# Side-chain swaps in a nanobody against a TrkA domain protein

The target is a TrkA domain protein from Actinomycetes.

Target sequence: MGKGVHIQELPGLGTRYDVDLRSSDGERVSIVVSRDGKRHLYVFTSRSDEPAAVVELTEEQARKIGAVLAGTFFTD

Starting nanobody, numbered sequentially rather than by an antibody scheme: QVQLQESGGGLVQPGGSLRLSCAASGFISKYSVESWVRQAPGEGREWVSDISWKFGTAFYADSVKGRFTIARDNVKNTLYLLMDSLKSDDTAVYYCARYDLTRDTGPGDFEHWGQGTQVTVSS

Modelled complex:
Amino acid sequence: MGKGVHIQELPGLGTRYDVDLRSSDGERVSIVVSRDGKRHLYVFTSRSDEPAAVVELTEEQARKIGAVLAGTFFTD
Amino acid sequence: QVQLQESGGGLVQPGGSLRLSCAASGFISKYSVESWVRQAPGEGREWVSDISWKFGTAFYADSVKGRFTIARDNVKNTLYLLMDSLKSDDTAVYYCARYDLTRDTGPGDFEHWGQGTQVTVSS
């Protein structure tokens, strides 16, 4: 089994990370990290090329979401 | 099937301006990134600028920043490159190209290319 993340450099724009969730329904997540530091999160819930959701995140928002997903986000 | 056709190239004097157009036929997804790439004689291809349709964000190579402007006309389905303050170093064949951010796999290259339009800046 590979690592499940495909990395692709995009001409001029930045880097795309494709996370294959290995679901029978074709679920996957793509994240584009653009040259200005913004992230565009694409969520696919089927094998269609049309995403179910696309969200633009700042770097800070992405860090918060990542921490929550990883179980490392703590409030004091 | 997408086809791209550039126009607007020509011969200009240094300091002059040109507007390049790229007309697209066929379906262009709102998740497209549309780009201008140029190639000078005897040189490799040089990325010039791109624009993300959905987000409207544009990026420029340092060599053209402040002088070139990329724009898209959604009604005409046409990509533009407005070139000001042209220099001899801008002499090249200019291609429009595109790829789609939603494809599951893709190379670091473009899915579709135009045939190119010649820009010549004579000193």

All structures and effects on binding here are computed predictions, not measurements.

## Mutant 1

Swapping the binder's phenylalanine 55 to histidine, tyrosine 99 to leucine and leucine 101 to tryptophan is predicted to weaken binding. In the starting design, Phe55 rests on target His40 and Val54, Tyr99 on target Leu10 and Pro11, and Leu101 on target Leu13 and Tyr42. Three packing sites change at once, and the mutant has no reliable pose to show which matters most. The start remains the parent sequence.

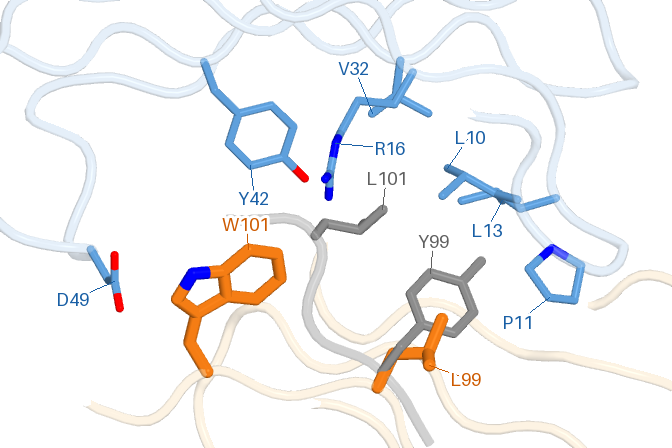
Leucine 101 to tryptophan and tyrosine 99 to leucine, overlaid on the parent's pose near target Leu10, Pro11 and Tyr42, with old side chains gray, new ones orange and target residues blue. These views use one predicted model apiece and draw its polar contacts as dashes; the text goes by what most predictions agree on, which may be fewer bonds.

## Mutant 2

Against the parent sequence, tyrosine 31 to leucine, phenylalanine 55 to tyrosine and proline 107 to leucine likely lose on binding. Binder Tyr31 lies against target Tyr42, Glu50, Pro51 and Val54 and hydrogen-bonds to Glu50. Leucine cannot make that bond, a plausible cost, but the mutant cannot be placed with confidence and the other swaps may contribute.

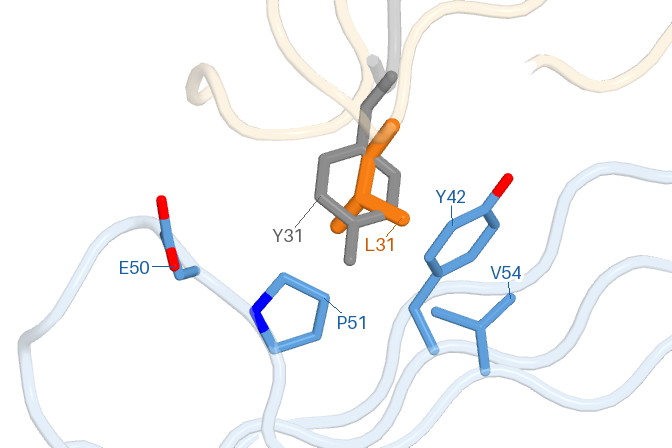
Tyrosine 31 to leucine beside target Tyr42, Glu50, Pro51 and Val54.

## Mutant 3

If we change tyrosine 31 to arginine, glycine 106 to alanine and glycine 108 to leucine, the nanobody is expected to bind less strongly. Arginine could in principle pair with target Glu50, but it gives up the aromatic ring. Replacing the glycines may also restrict the CDR3 loop, where Gly106 bonds to target Gln8 through its backbone. No dependable pose emerges to check either idea.

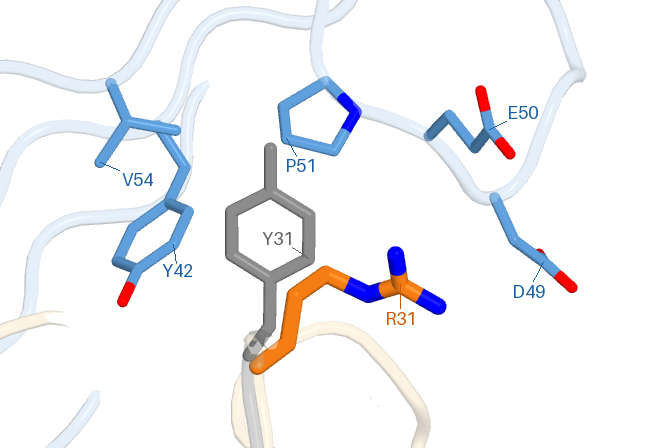
Tyrosine 31 to arginine near target Tyr42, Asp49 and Glu50.

## Mutant 4

For phenylalanine 59 to proline, threonine 102 to valine and glycine 106 to leucine, the predicted call is reduced binding. Binder Phe59 covers target Leu13 and Ser34 through Asp36, a surface proline is unlikely to span. Valine resembles Thr102 in shape but has no hydroxyl to offer the backbone of target Asp49. These are inferences from the parent, since the mutant's placement is uncertain.

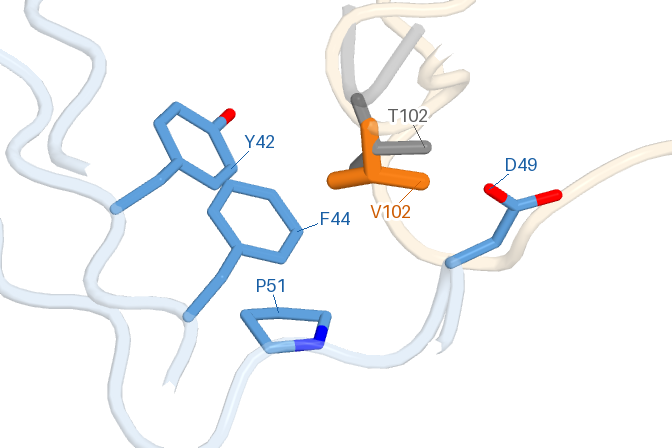
Threonine 102 to valine among target Tyr42, Phe44, Asp49 and Pro51.

## Mutant 5

This mutant carries lysine 54 to tyrosine, leucine 101 to valine and threonine 105 to leucine; predicted binding is greatly enhanced. Binder Thr105 only grazes the target, whereas Leu105 packs against target Gln8 and Pro11 and makes a backbone hydrogen bond to Gln8. Val101 gives up target Leu13 but keeps the Tyr42 contact and the backbone bond to target Arg16. Tyr54 sits on target Val54, as the lysine does.

Elsewhere, binder Tyr99 gains a bond to the backbone of target Pro11, while binder Asp50 and Gly106 lose their hydrogen bonds. The added nonpolar packing at 105 is an attractive explanation, though no swap is tested alone. This becomes the parent sequence.

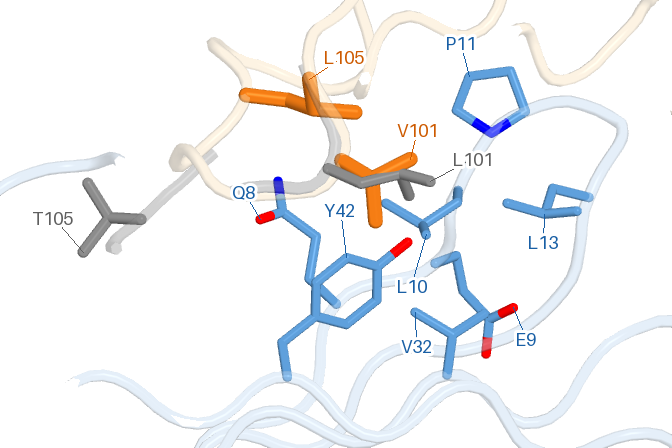
Leucine 101 to valine and threonine 105 to leucine with target Gln8, Pro11, Leu13 and Tyr42.

## Mutant 6

Tyrosine 54 to valine with valine 101 to tyrosine probably impairs binding. Tyr101 reaches target Leu10, Leu13 and Val32 and hydrogen-bonds to target Tyr42. However, binder positions 31, 54 and 55 all lose their packing against target Val54. The large ring may gain its contacts at its neighbors' expense, or valine may be too short at binder position 54.

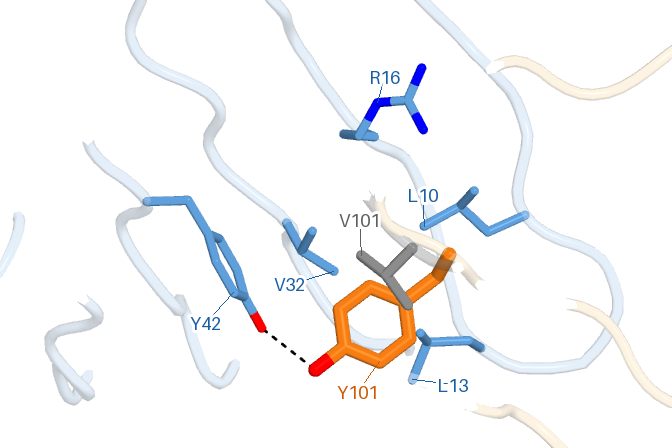
Valine 101 to tyrosine among target Leu10, Leu13, Val32 and Tyr42.

## Mutant 7

The variant with threonine 102 to glycine and arginine 103 to lysine is predicted to bind less tightly than the parent sequence. Gly102 loses threonine's packing against target Tyr42 and Phe44 and its bond to the backbone of target Asp49. Binder Tyr31 and Tyr99 also lose hydrogen bonds. Lys103 forms a salt bridge with target Asp49, and binder Asp50 regains its bond to target Leu13, apparently without making up the difference.

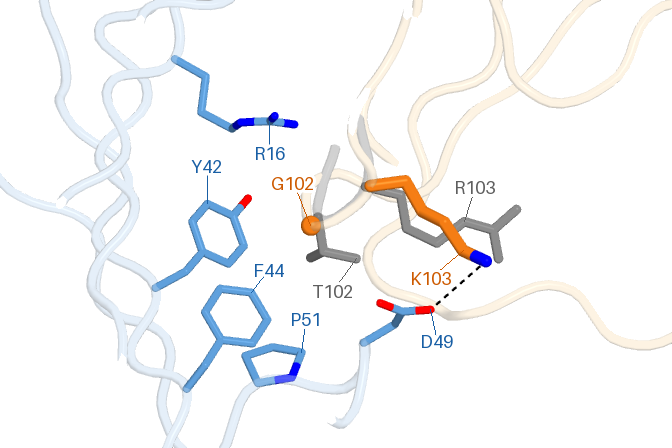
Arginine 103 to lysine and threonine 102 to glycine near target Arg16, Phe44 and Asp49.

## Mutant 8

Compared with the parent sequence, tyrosine 54 to tryptophan, phenylalanine 59 to isoleucine and tyrosine 99 to glycine likely lose heavily on binding. Glycine removes the ring that covers target Leu10 and Pro11, and isoleucine replaces the flat face resting on target Leu13, Arg35 and Asp36. Losing both aromatics may be too much, although there is no trustworthy pose to inspect.

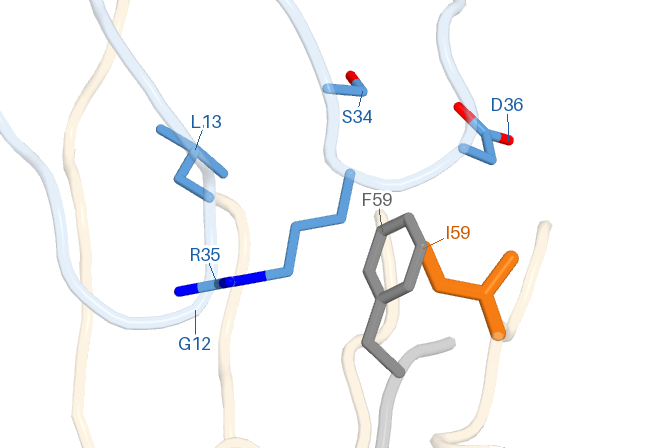
Phenylalanine 59 to isoleucine beside target Leu13, Arg35 and Asp36.

## Mutant 9

If the swaps are phenylalanine 55 to tyrosine, threonine 57 to histidine and aspartate 100 to glutamine, modelled binding weakens. Tyr55 gains a hydrogen bond to target Tyr42 and His57 gains one to target Asp36, while position 100 makes no lasting contact either way. But the ring at 55 leaves target Val54 and Glu56 for Leu13, and binder Tyr31 loses its bond to target Glu50. New hydrogen bonds must repay the cost of taking polar groups out of water, and these may not.

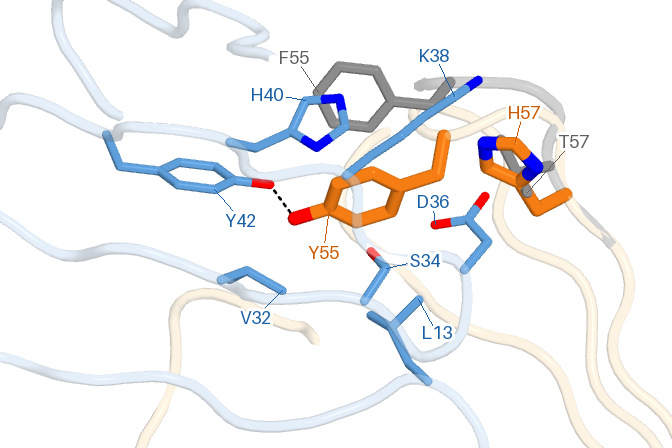
Phenylalanine 55 to tyrosine and threonine 57 to histidine with target Asp36, Lys38, His40 and Tyr42.

## Mutant 10

With tyrosine 31 to isoleucine, aspartate 50 to histidine and arginine 103 to histidine, the prediction is sharply reduced binding. Ile31 keeps only target Pro51, dropping Tyr42, Val54 and the bond to Glu50. His103 keeps its backbone bond to target Arg16 but leaves Asp49. His50 adds bonds to the backbone of target Pro11 and Gly12, so the losses seem to outweigh a local gain.

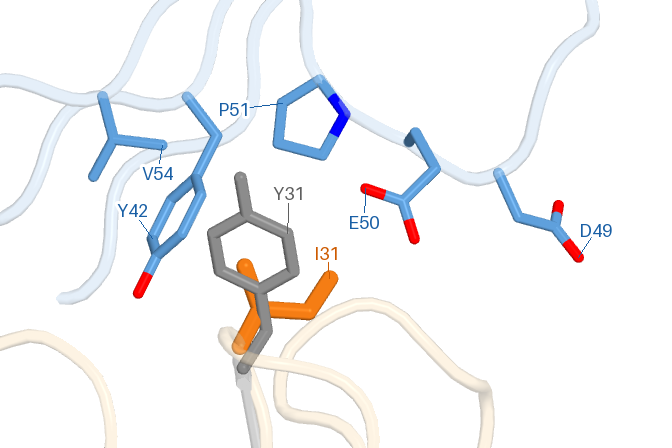
Tyrosine 31 to isoleucine near target Tyr42, Glu50, Pro51 and Val54.

## Mutant 11

Here the swaps are valine 33 to threonine and tyrosine 99 to glutamine; computed binding is greatly diminished. Thr33 picks up target Leu13, but Gln99 holds only target Leu10, losing both the packing and the hydrogen bond at Pro11. The nanobody shifts, and its Asp104 loses a salt bridge to target Arg16. This suggests that Tyr99 helps set the pose, as aromatic rings stack well against proline.

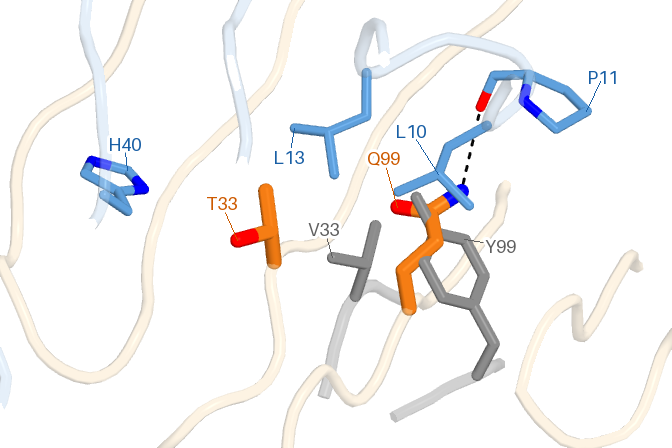
Tyrosine 99 to glutamine and valine 33 to threonine beside target Leu10, Pro11 and Leu13.

## Mutant 12

Combining aspartate 50 to threonine, phenylalanine 59 to arginine and arginine 103 to glutamine probably hurts binding. Arg59 finds a salt bridge with target Glu56 but also sits near the like-charged target Lys38. The binder moves, and neither Thr50 nor Gln103 keeps a steady contact. Even the backbone bond from 103 to target Arg16 goes, a reminder that side-chain swaps can cost main-chain contacts.

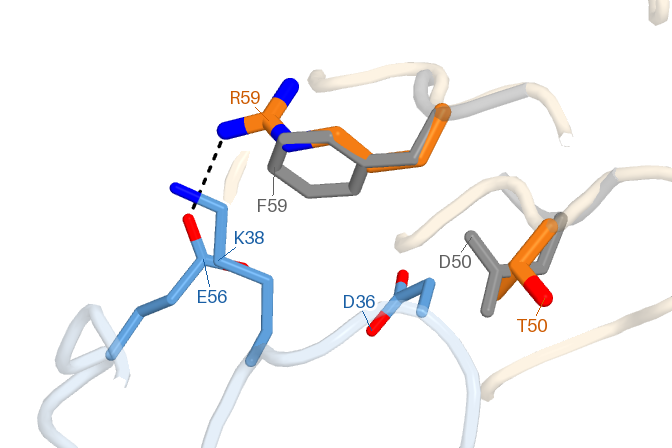
Phenylalanine 59 to arginine and aspartate 50 to threonine, with the old binder overlaid on the new pose, near target Asp36, Lys38 and Glu56.

## Mutant 13

The mutant with tyrosine 54 to tryptophan, threonine 102 to methionine and phenylalanine 110 to glutamate is predicted to bind far less tightly. Methionine puts a longer chain without a hydroxyl where Thr102 fits against target Tyr42 and Phe44. Glutamate puts a charge where Phe110 covers target Pro11. Either could be unfavorable, but the modelled complex is too uncertain to say.

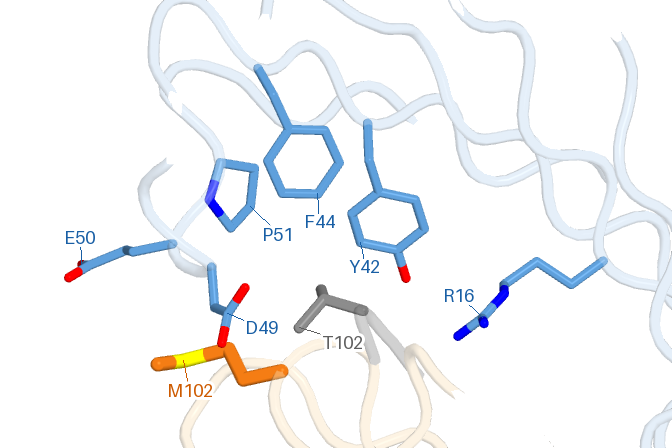
Threonine 102 to methionine among target Arg16, Tyr42, Phe44 and Asp49.

## Mutant 14

Against the parent sequence, arginine 103 to lysine with phenylalanine 110 to tyrosine likely wins on binding. Both swaps are conservative: Lys103 keeps the positive charge and the backbone bond to target Arg16, and Tyr110 keeps a ring on target Pro11. The contacts do not explain the gain, since 103 stops touching target Asp49 and binder Leu105 loses its bond to target Gln8. Both swaps enter the parent sequence.

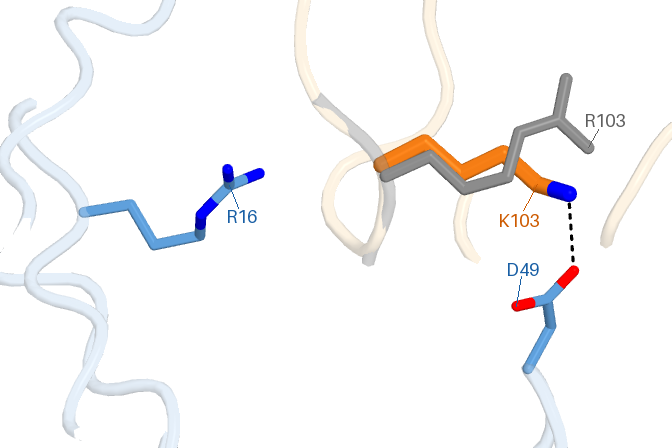
Arginine 103 to lysine beside target Arg16 and Asp49.

## Mutant 15

If we swap serine 52 to asparagine, tryptophan 53 to leucine and tyrosine 54 to leucine, the nanobody is expected to bind more strongly. Leu54 still meets target Val54, so that contact needs no ring. Asn52 just brushes target Leu13 and His40, and position 53 has no persistent contact before or after. Binder Leu105 recovers its bond to target Gln8, while binder Tyr31 leaves target Val54. These modest changes point to no single cause. All three swaps join the parent sequence.

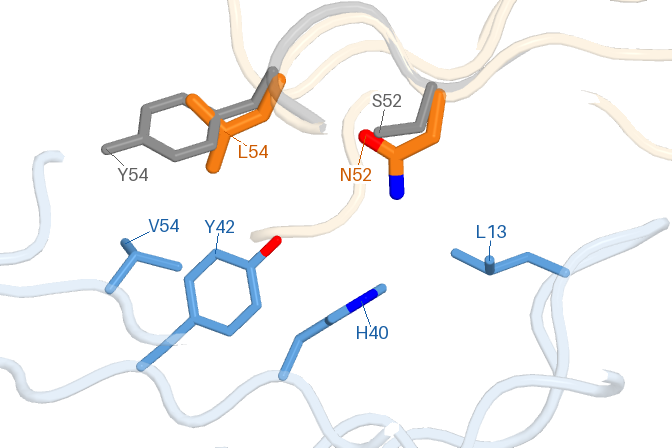
Tyrosine 54 to leucine and serine 52 to asparagine near target Leu13, His40 and Val54.

## Mutant 16

For asparagine 52 to leucine, leucine 105 to isoleucine and proline 107 to asparagine, the predicted call is much weaker binding. Ile105 still touches target Gln8 and Leu10 but loses Pro11 and the backbone bond to Gln8, perhaps because it branches closer to the main chain. Asn107 stays off the target, though removing proline may loosen the loop. Leu52 settles onto target Leu13 and His40, and some other contacts form, but binder Tyr31 loses target Tyr42 and binder Phe59 loses target Arg35.

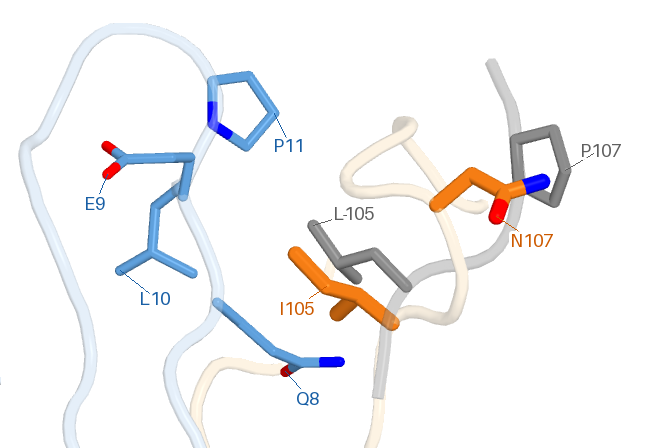
Leucine 105 to isoleucine and proline 107 to asparagine along target Gln8 through Pro11.

## Mutant 17

Changing aspartate 50 to leucine, phenylalanine 55 to lysine and tyrosine 110 to leucine probably impairs binding severely. In the parent, Asp50 touches target Gly12, Phe55 spans target His40, Val54 and Glu56, and Tyr110 covers target Pro11. Lysine might reach that glutamate but would be a poor substitute for the ring's packing. Without a credible pose, the blame cannot be divided.

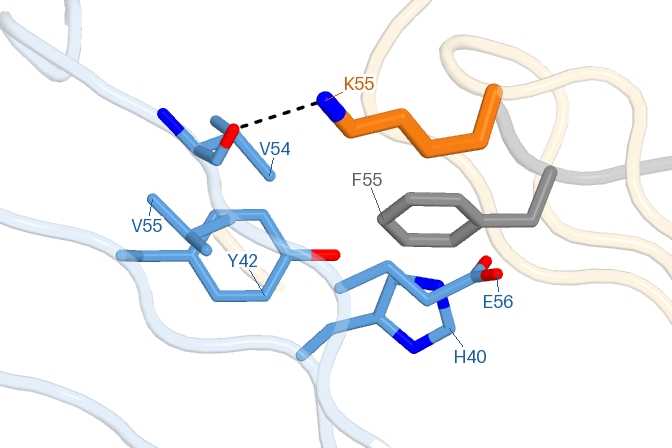
Phenylalanine 55 to lysine beside target His40, Val54 and Glu56.

## What the predictions favor

The best design is mutant 15, which also carries the swaps from mutants 5 and 14 and is predicted to bind far better than the start, with a confidently modelled interface.

Final sequence: QVQLQESGGGLVQPGGSLRLSCAASGFISKYSVESWVRQAPGEGREWVSDINLLFGTAFYADSVKGRFTIARDNVKNTLYLLMDSLKSDDTAVYYCARYDVTKDLGPGDYEHWGQGTQVTVSS

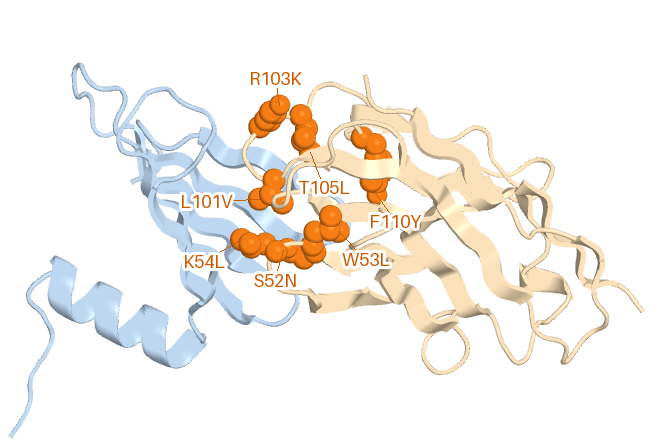
The final complex, with the target pale blue, the binder pale orange and side chains that differ from the start as orange spheres.

The predictions favor a CDR3 that surrounds target Leu10 and Pro11 with tyrosine at 99, leucine at 105 and an aromatic ring at 110. Compact Val101 and Thr102 suit the surface around target Tyr42, while target Arg16 is held by the backbones of binder 101 and 103 and a salt bridge from Asp104. Outside that loop, they favor Tyr31 against target Tyr42 and Glu50, Trp47 and Asp50 by target Gly12, Leu54 and Phe55 on target Val54, and Phe59 over target Arg35 and Asp36.

Because every mutant combines swaps, preferences at single positions remain inferences. On that footing, avoid stripping the rings from binder 31, 59, 99 or 110, making 55 more polar, putting large aromatics at 101, or replacing Asp50 or Thr102. The predictions favor keeping this packing over trading it for an extra hydrogen bond or salt bridge.